Target, phage antitermination protein Q from Moraxella (possibly a single domain of it): MNEYKEWGKWVRHDPDRLSAKSSWGLVMRNNVPMGYDNYRMTDERGCQIDAAVASLASYSKVCAHVFVMTYVYGWSRDKIAKEYMTELMYQNTGRKATRFDVKDRLLVAEGYVAGITNIC

Starting binder, a 120-residue nanobody (VHH): QVKLQQSGGGLVQPGGSLRLSCAASESDYVINPMGWYRQAPGNQRELVATITDEGIPNYADSVKGRFTISRDNAKNTVYLQMNNLEPGDTAVYYCNLIVLTPDLKVEPYWGQGTQVTVSS

Predicted complex (target, then binder):
């Protein structure tokens, strides 16, 4: 069971669960697609993941955005590449983004969030 | 609404130095990178340098070792220090940033341009 998919469902039940202390946080919260799927996530664990994502945004807004778009919005890697990352990649590299560029950012985001929240 | 205000530039002799500045009115909507581009007459606009929020720079090969990009997060300002200028550096220099709009659209914003002329 992917814990981050369960976190996404937890946020979709109540978009206020996604932190919005900054303008980027408010943009992301205001676009959460509300849903009522059953989820397995305590409020305590959900808040820990939210706090880690907010911390990630201070390090890399792009990685935090990709994480939210993947797990809260349910966007495919191809959709994120086409609609979010292509302009960024073109500025830096002269090429369009692919799903592999998104995968790289998602792996960084997952490692960051796990590193902060994975204390047993 | 992000606005960019550029300053600096001008006429210098070969071997001279200039410092360009670009101030952004709001940084919360900006997603990395902030950067500098240049365009000489008859040429396409080309990347000069980018810098992440964490201060990680990237340079075009033609300027590596001579130009230094830096960022002051407190002032929402990016700088380009240009040393050992050559006639081939003559161009209009533009700062650029990418924003994520409230409707989740990724849009480039450009400064007004600053002329740099290197001639004896």
């Amino acid at each position: 069971m992917n814990e981050y998919k369960e976190w996404g469902k937890w946020v979709r039940h109540d978009p206020d669960r996604l932190s919005a202390k900054s303008s980027w946080g408010l943009v992301m919260r205001n676009n959460v697609p509300m849903g009522y799927d059953n989820y397995r996530m305590t409020d305590e664990r959900g808040c820990q993941i939210d706090a880690a994502v907010a911390s990630l945004a201070s390090y890399s807004k792009v990685c935090a955005h990709v994480f939210v778009m993947t797990y809260v919005y349910g966007w495919s890697r191809d959709k994120i590449a086409k609609e979010y990352m292509t302009e960024l990649m073109y500025q830096n590299t002269g090429r369009k983004a692919t799903r592999f560029d998104v995968k790289d950012r998602l792996l960084v985001a997952e490692g960051y969030v796990a590193g902060i929240t994975n204390i047993c | 609404q992000v606005k960019l205000q550029q300053s600096g530039g001008g006429l210098v002799q070969p071997g001279g130095s200039l410092r360009l500045s670009c101030a952004a009115s709001e940084s919360d909507y900006v997603i990395n990178p902030m950067g500098w581009y240049r365009q000489a007459p008859g040429n396409q606009r080309e990347l000069v340098a980018t810098i992440t929020d964490e201060g990680i720079p990237n340079y075009a090969d033609s300027v590596k070792g001579r130009f230094t990009i830096s960022r002051d997060n407190a002032k929402n300002t990016v700088y380009l220090q240009m040393n050992n200028l050559e006639p081939g550096d003559t161009a209009v220099y533009y700062c650029n940033l990418i924003v994520l709009t409230p409707d989740l659209k990724v849009e480039p914003y450009w400064g007004q341009g600053t002329q740099v002329t290197v001639s004896s």

The site is mostly helical. On the target it runs from Ser23 to Asn31, through Tyr59 to His65, past Tyr73 and Trp75, and along a helical stretch from Glu83 to Asn92. The nanobody approaches with all three CDR loops and framework Tyr37. Numbering is sequential along each chain rather than by an antibody scheme.

All structures and binding outcomes here are computational estimates, and none has been measured. Each round is compared with the parent sequence, meaning the best design up to that point.

## Round 1: position 100

Leu100→Phe, in CDR3, is predicted to weaken binding. The parent's leucine rests against target Tyr84, whereas the variant cannot be placed reliably on the target. Both side chains are hydrophobic, so the difficulty may be shape: a rigid ring needs different space from a branched aliphatic chain. Leucine stays.

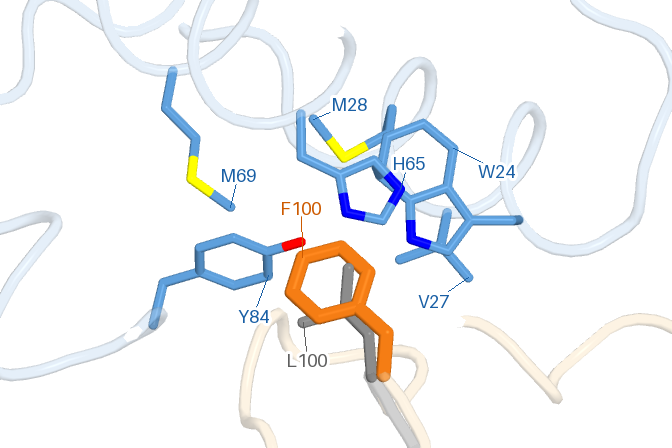
Leu100→Phe near target Val27, His65 and Tyr84, with the old side chain gray, the new one orange and target residues blue. Each close-up shows one of several predicted models, with close polar atoms joined by dashes; the discussion ignores those that don't recur across predictions.

## Round 2: position 53

Asp53→Gln, in CDR2, is predicted to strengthen binding. Aspartate only grazes target Lys61. Glutamine hydrogen-bonds to the backbone of target Ala57, Ser58 and Lys61 and lies against Tyr59 and Ser60. Binder Glu54 also gains contact with target Ser60, while binder Val30 loses a backbone hydrogen bond to target Lys61.

The likely explanation is that glutamine reaches farther and can donate hydrogen bonds to backbone carbonyls, which a charged aspartate cannot. Gln53 joins the parent sequence.

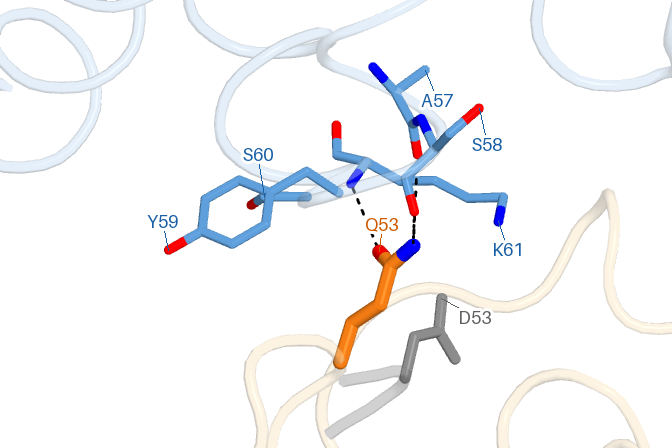
Asp53→Gln beside target residues Ala57 through Lys61.

## Round 3: positions 28, 50 and 54

Asp28→His/Thr50→Glu/Glu54→Tyr is predicted to be severely damaging. In the parent, CDR1's Asp28 touches target Ser23. In CDR2, Thr50 brushes target Asn92, and Glu54 contacts target Tyr59 and hydrogen-bonds to Ser60. The variant has no dependable binding mode. Losing that hydrogen bond could contribute, but the three effects cannot be separated, and none of the substitutions is kept.

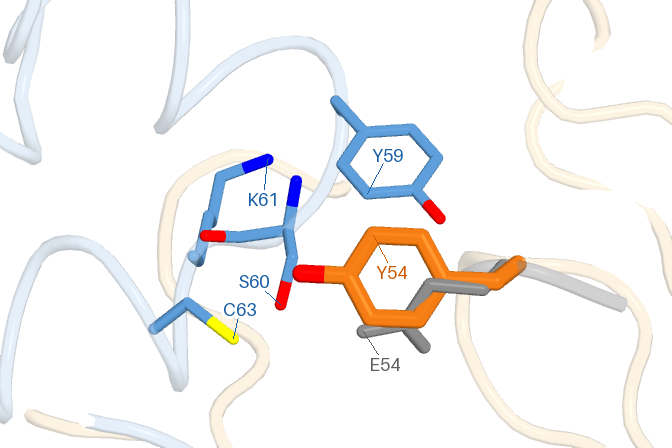
Glu54→Tyr near target Tyr59, Ser60 and Lys61, with the variant overlaid on the parent's pose.

## Round 4: position 27

Ser27→Phe, in CDR1, is predicted to weaken binding sharply. The serine scarcely reaches target Lys61, yet the phenylalanine variant finds no convincing placement. So little contact does not explain the result, although a bulky ring might disturb the loop's shape. Serine remains.

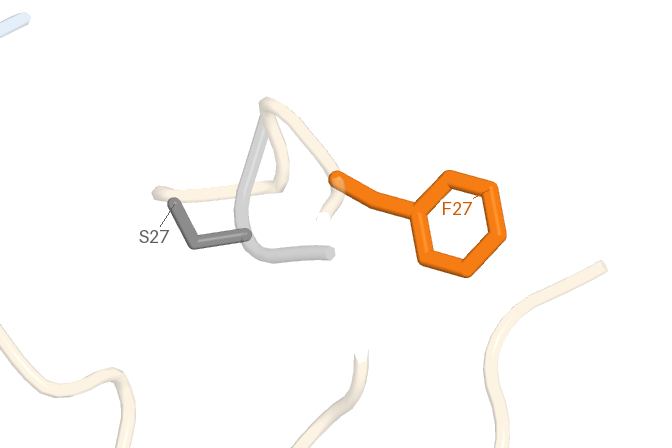
Ser27→Phe overlaid on the parent's pose, with no target residue close enough to draw.

## Round 5: positions 27, 50 and 100

A large predicted loss of binding follows Ser27→Ala/Thr50→Ile/Leu100→His. Binder Ser27 and Thr50 have only marginal contacts, with target Lys61 and Asn92 respectively, while Leu100 sits against target His65 and Tyr84. How the variant would bind is unresolved. A polar ring in place of a well-packed leucine is a plausible cause, but it is not tested alone. The parent is unchanged.

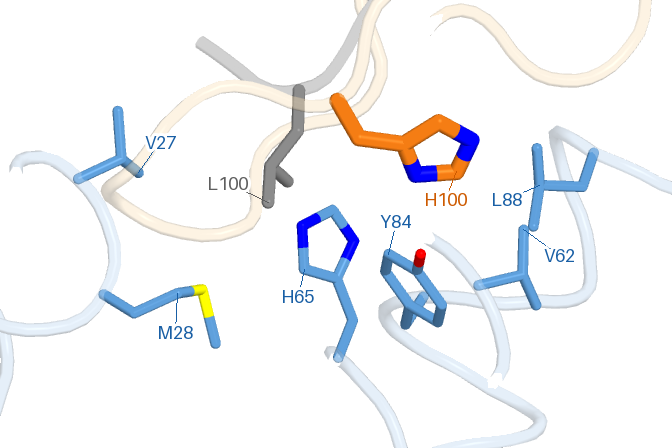
Leu100→His near target Val27, His65 and Tyr84, superimposed on the parent's pose.

## Round 6: positions 29, 54 and 106

Tyr29→Pro/Glu54→Met/Val106→Ile is predicted to be highly damaging. In the parent, CDR1's Tyr29 lies against target Ser23 and Val27, Glu54 bonds to target Ser60, and CDR3's Val106 meets target Tyr84 and Glu87. The variant yields no trustworthy complex. Proline restricts the backbone, methionine lacks the carboxylate and isoleucine adds bulk, so any of them could matter. All three are dropped.

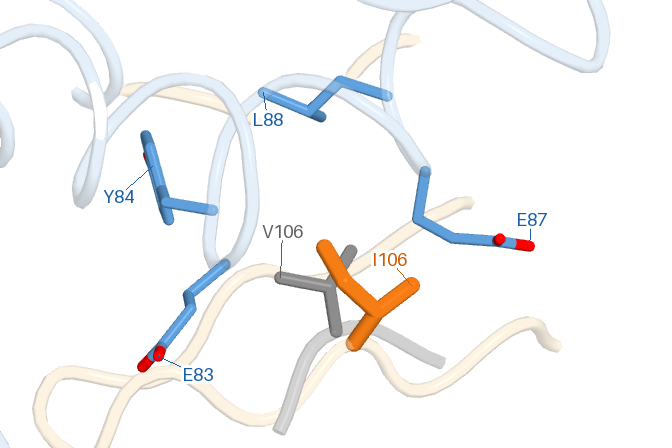
Val106→Ile beside target Glu83, Tyr84, Glu87 and Leu88, overlaid on the parent's pose.

## Round 7: position 58

Asn58→Arg, in CDR2, is predicted to be tolerated, with essentially no change in binding. Asparagine skims target Asn92, and arginine does little more with Asn92 and Thr93. Binder Val30 regains its backbone hydrogen bond to target Lys61, without evident benefit. Position 58 appears to lie at the rim, where the added charge finds no partner. The parent keeps asparagine.

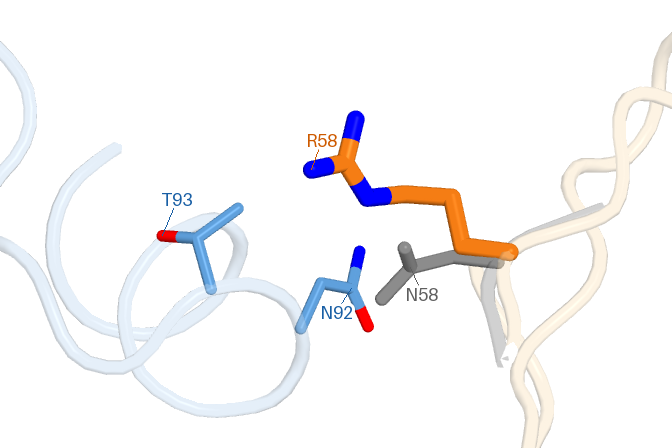
Asn58→Arg near target Asn92 and Thr93.

## Round 8: position 28

With Asp28→Ser, predicted binding stays about the same. Both side chains touch target Ser23, although binder Tyr29 loses its own contact with that residue. Neither the negative charge nor that tyrosine contact seems important here. The substitution is not carried forward.

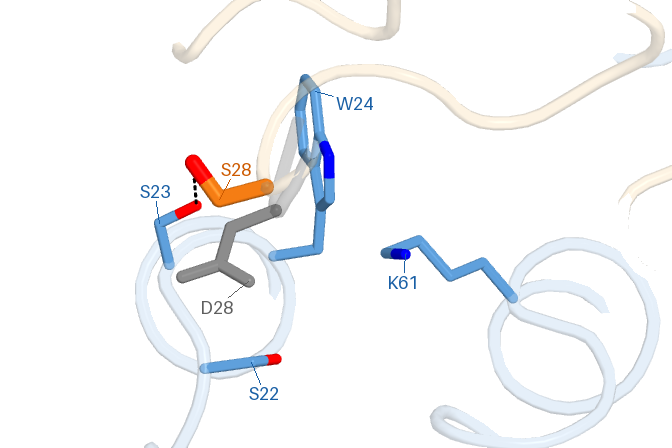
Asp28→Ser near target Ser22, Ser23, Trp24 and Lys61.

## Round 9: position 101

Thr101→Trp, in CDR3, is predicted to weaken binding greatly. Threonine makes only glancing contact with target Val27, and the tryptophan variant has no reliable docked arrangement. The contacts offer little explanation. The large indole may crowd the loop between binder Leu100 and Pro102, both of which engage the target. Threonine stays.

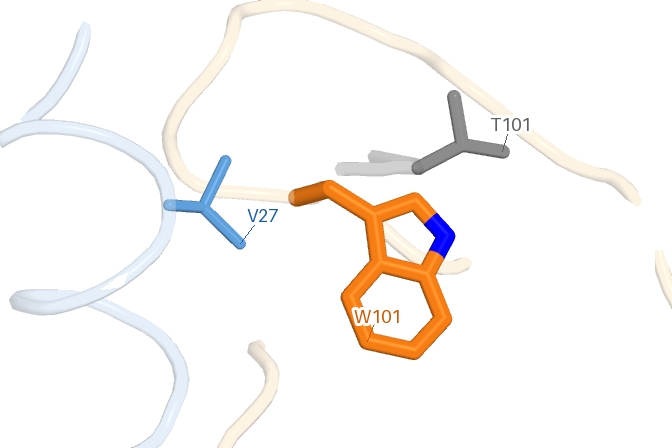
Thr101→Trp beside target Val27, superimposed on the parent's pose.

## Round 10: positions 29, 100 and 108

Tyr29→Asp/Leu100→Gly/Pro108→Glu is predicted to do major damage. The substitutions remove the tyrosine facing target Ser23 and Val27 and the leucine facing target His65 and Tyr84. They also put an acid in CDR3 where proline lightly touches target Glu87 and Gln91. No credible complex emerges. Lost hydrophobic packing and repulsion from target Glu87 are both possible, but neither is isolated. The parent stands.

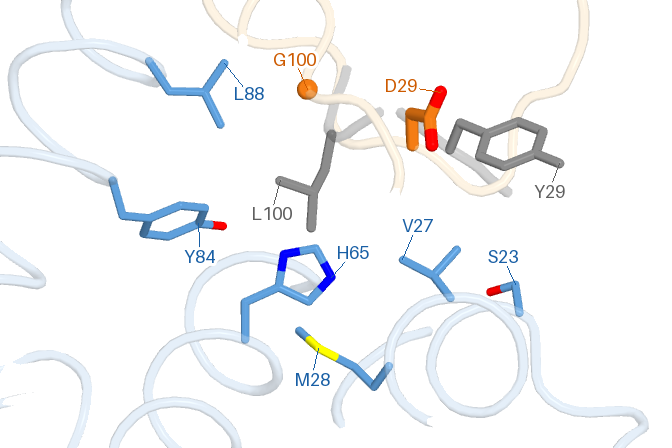
Leu100→Gly and Tyr29→Asp, with target Ser23, Val27, His65 and Tyr84 among the residues drawn.

## Round 11: position 104

Leu104→Asn, in CDR3, is predicted to be very damaging. Leucine nestles against target Asn31, Tyr73 and Trp75, while the asparagine variant's position on the target is uncertain. The two side chains are similar in shape, which suggests that polarity is the problem: an amide gives up favorable contact with water to sit against aromatic rings. Leucine is retained.

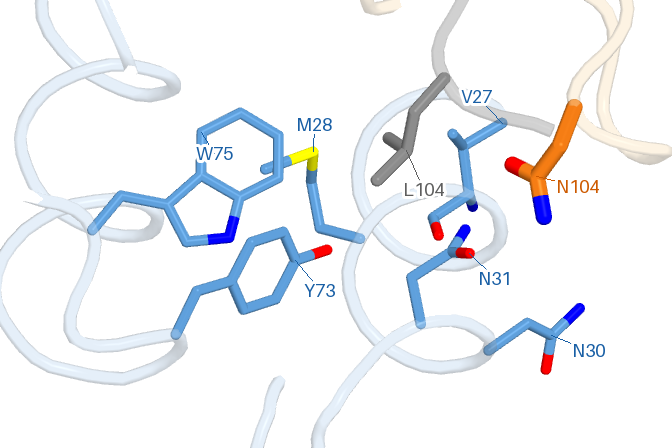
Leu104→Asn near target Asn31, Tyr73 and Trp75, overlaid on the parent's pose.

## Round 12: position 32

Asn32→Leu, in CDR1, is predicted to be advantageous. Asparagine contacts target Val62, whereas leucine reaches target Lys61, Tyr84 and Leu88. An aromatic ring, another leucine and the hydrocarbon part of a lysine make natural company for a nonpolar side chain, which probably explains the gain.

Elsewhere, binder Val30 picks up target Val27, and binder Gln53 settles against target Lys61. Binder Asp28 and Tyr29 both lose target Ser23, and the tyrosine also loses target Val27, so those contacts appear dispensable in this setting. Leu32 enters the parent sequence.

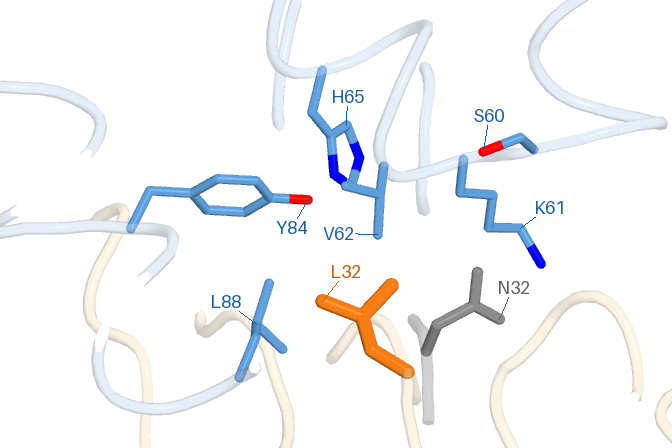
Asn32→Leu among target Lys61, Val62, His65, Tyr84 and Leu88.

## Round 13: positions 33, 58 and 108

Binding is predicted to strengthen with Pro33→Asp/Asn58→Ser/Pro108→Arg. In CDR1, Pro33 leans on target Leu88 and Gln91; aspartate keeps the Leu88 contact and adds a hydrogen bond to Asn92. In CDR3, Pro108 hardly meets target Glu87, but arginine forms a salt bridge with it and a hydrogen bond to Gln91. Binder Ser58 makes no lasting contact.

In exchange, binder Thr50 loses a hydrogen bond to target Asn92, and binder Val106 loses contact with target Leu88. The new polar pairings suit this helix's acid and amide side chains, though no single substitution can be given the credit. All three are carried forward.

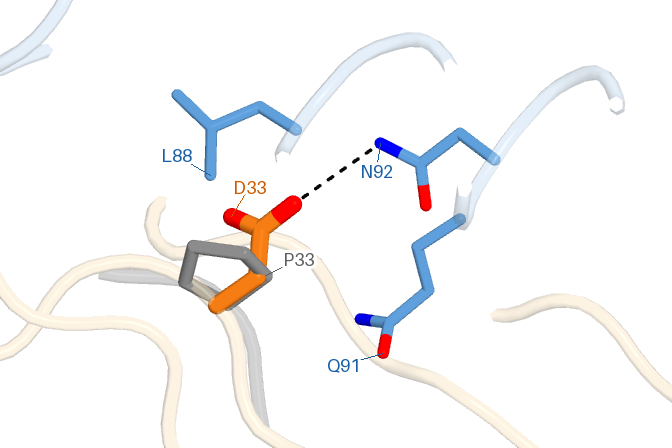
Pro33→Asp beside target Leu88, Gln91 and Asn92.

## Round 14: position 98

Ile98→Pro, in CDR3, is predicted to weaken binding substantially. Isoleucine spans target Glu87, Leu88 and Gln91, while proline holds only Leu88. Binder Asp33 also loses its hydrogen bond to target Asn92, and binder Thr50 its contact with Gln91. New contacts from binder Leu100 to target His65 and binder Arg108 to target Gln91 do not compensate. Reduced coverage of the helix is a likely cause, perhaps compounded by proline's backbone constraints. Isoleucine stays.

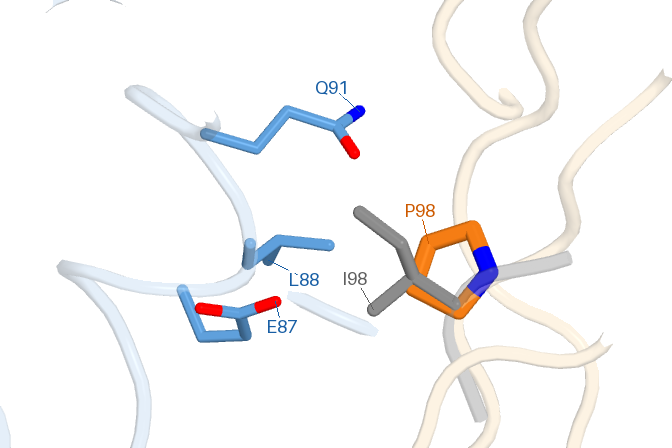
Ile98→Pro against target Glu87, Leu88 and Gln91.

## Round 15: position 30

For Val30→His, in CDR1, the prediction is much weaker binding. Valine fits against target Val27 and His65. Histidine instead contacts target Ser23 and Trp24, hydrogen-bonding to the serine and to the tryptophan's backbone. Binder Glu54 gains a bond to the backbone of target Lys61, and binder Leu104 reaches target Met28.

However, binder Leu32 loses target Tyr84, Gln53 loses its bond to the target Lys61 backbone, and Glu54 loses its bond to target Ser60. The larger, polar ring seems to shift both CDR1 and CDR2, so its new hydrogen bonds come at the expense of established interactions. Valine is kept.

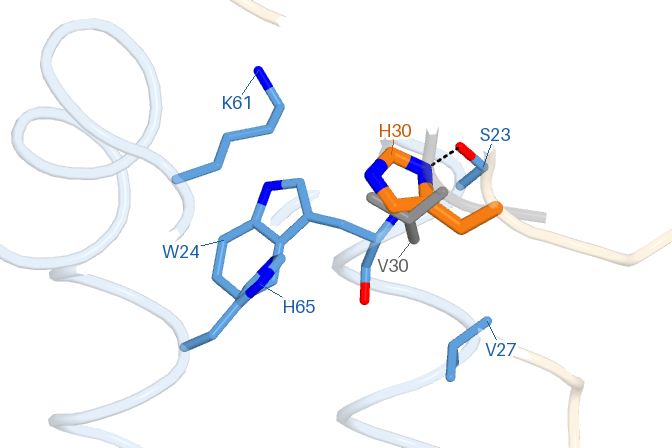
Val30→His among target Ser23, Trp24, Val27, Lys61 and His65.

## Round 16: position 98

Ile98→Ala is predicted to be strongly damaging. Of isoleucine's contacts with target Glu87, Leu88 and Gln91, only a faint one with Leu88 survives. Binder Asp33 loses target Leu88 and Asn92, and binder Thr50 loses target Gln91. Binder Leu47, Leu100 and Val106 gain contacts with target Asn92, His65 and Leu88 respectively, but these fall short.

Alanine lacks proline's backbone restrictions, so their shared outcome points to the loss of isoleucine's bulk, which may also keep neighboring contacts in register. The parent is unchanged.

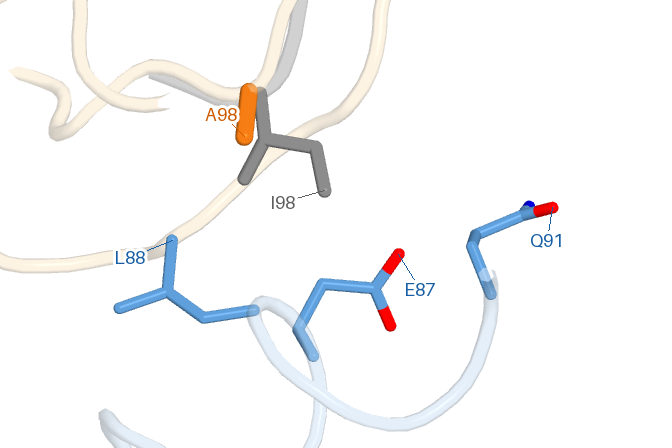
Ile98→Ala facing target Glu87, Leu88 and Gln91.

## Round 17: position 54

Glu54→Trp, in CDR2, is predicted to weaken binding markedly. Glutamate both touches and hydrogen-bonds to target Ser60, while tryptophan keeps only the touch. A large hydrophobic ring appears to be a poor substitute for a hydrogen-bond acceptor beside this loop serine. Glutamate remains.

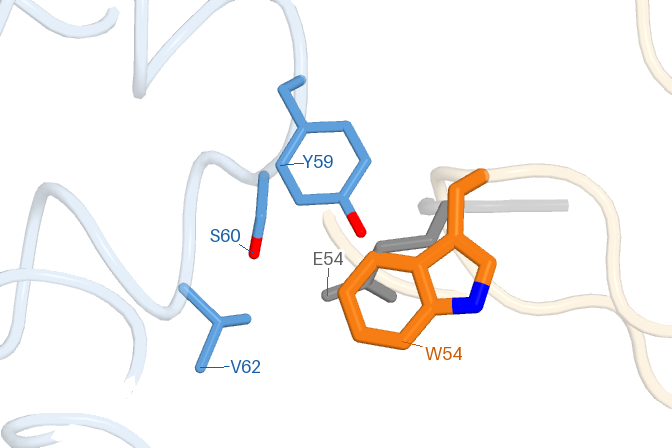
Glu54→Trp near target Tyr59, Ser60 and Val62.

## Round 18: position 54

Glu54→Arg brings a steep predicted drop in binding. Arginine gives up target Ser60 and rests against Tyr59. Farther away, binder Asp33 loses target Leu88, Tyr37 loses its hydrogen bond to target Gln91, and Ile98 loses target Glu87.

Reversing the charge near target Lys61 may contribute, but neutral tryptophan also fares badly, so the missing carboxylate and its Ser60 bond are the simpler explanation. The tyrosine and methionine variants are consistent with this, although they carry other substitutions. Glutamate stays.

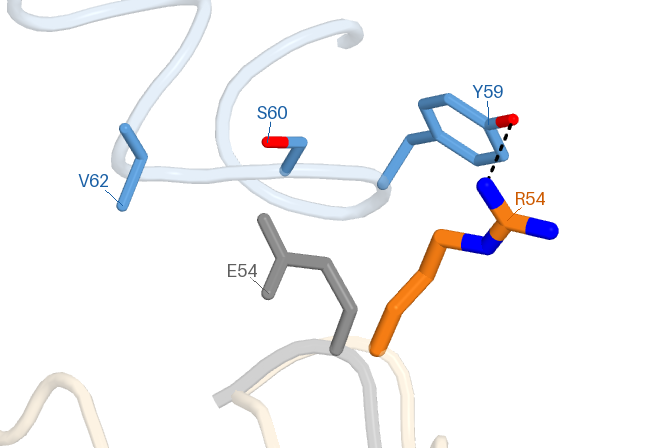
Glu54→Arg near target Tyr59, Ser60 and Val62.

## The resulting design

The best design overall comes from round 13 and carries Asn32→Leu/Pro33→Asp/Asp53→Gln/Asn58→Ser/Pro108→Arg. It is predicted to bind much more strongly than the starting nanobody, and its interface is modelled with confidence.

Final sequence: QVKLQQSGGGLVQPGGSLRLSCAASESDYVILDMGWYRQAPGNQRELVATITQEGIPSYADSVKGRFTISRDNAKNTVYLQMNNLEPGDTAVYYCNLIVLTPDLKVERYWGQGTQVTVSS

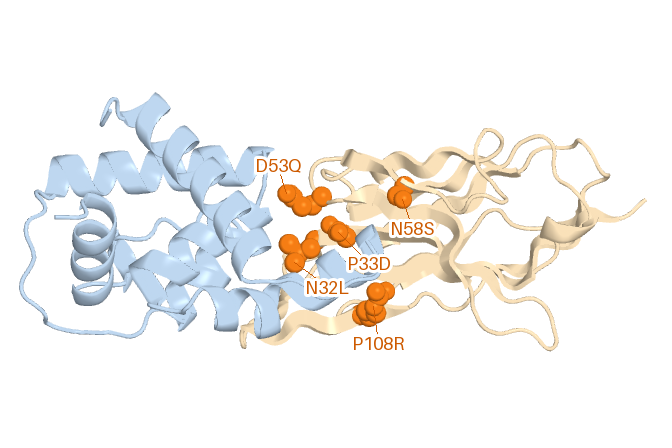
The whole final complex, with the target pale blue, the binder pale orange and side chains that differ from the start as orange spheres.

## What this target wants

The predictions favor a closely fitted aliphatic center. Binder Leu32 covers target Tyr84 and Leu88, Ile98 spans target Glu87, Leu88 and Gln91, and Leu100 meets target Val27 and Tyr84. Binder Val30 fits against target Val27 and His65, while Leu104 covers the aromatic patch at target Tyr73 and Trp75. Binder Val106 adds packing against target Tyr84 and Glu87, though it is never varied alone.

Around that center, they favor polar side chains with specific partners: binder Gln53 for the backbone at target Lys61, and binder Glu54 for target Ser60. Binder Asp33 pairs with target Asn92, and binder Arg108 with target Glu87 and Gln91, although their benefit is seen only in combination. Two untested hydrogen bonds complete the picture, from binder Tyr37 to target Gln91 and from the backbone of binder Pro102 to target Asn31.

On the binder, the predictions argue against shrinking Ile98, making Val30 or Leu104 polar, or replacing the acid at 54. They also disfavor large aromatic rings at 27, 100 and 101, even where the original residue makes little contact. Positions 28 and 58 look more forgiving, with no predicted gain or loss from the single substitutions tried.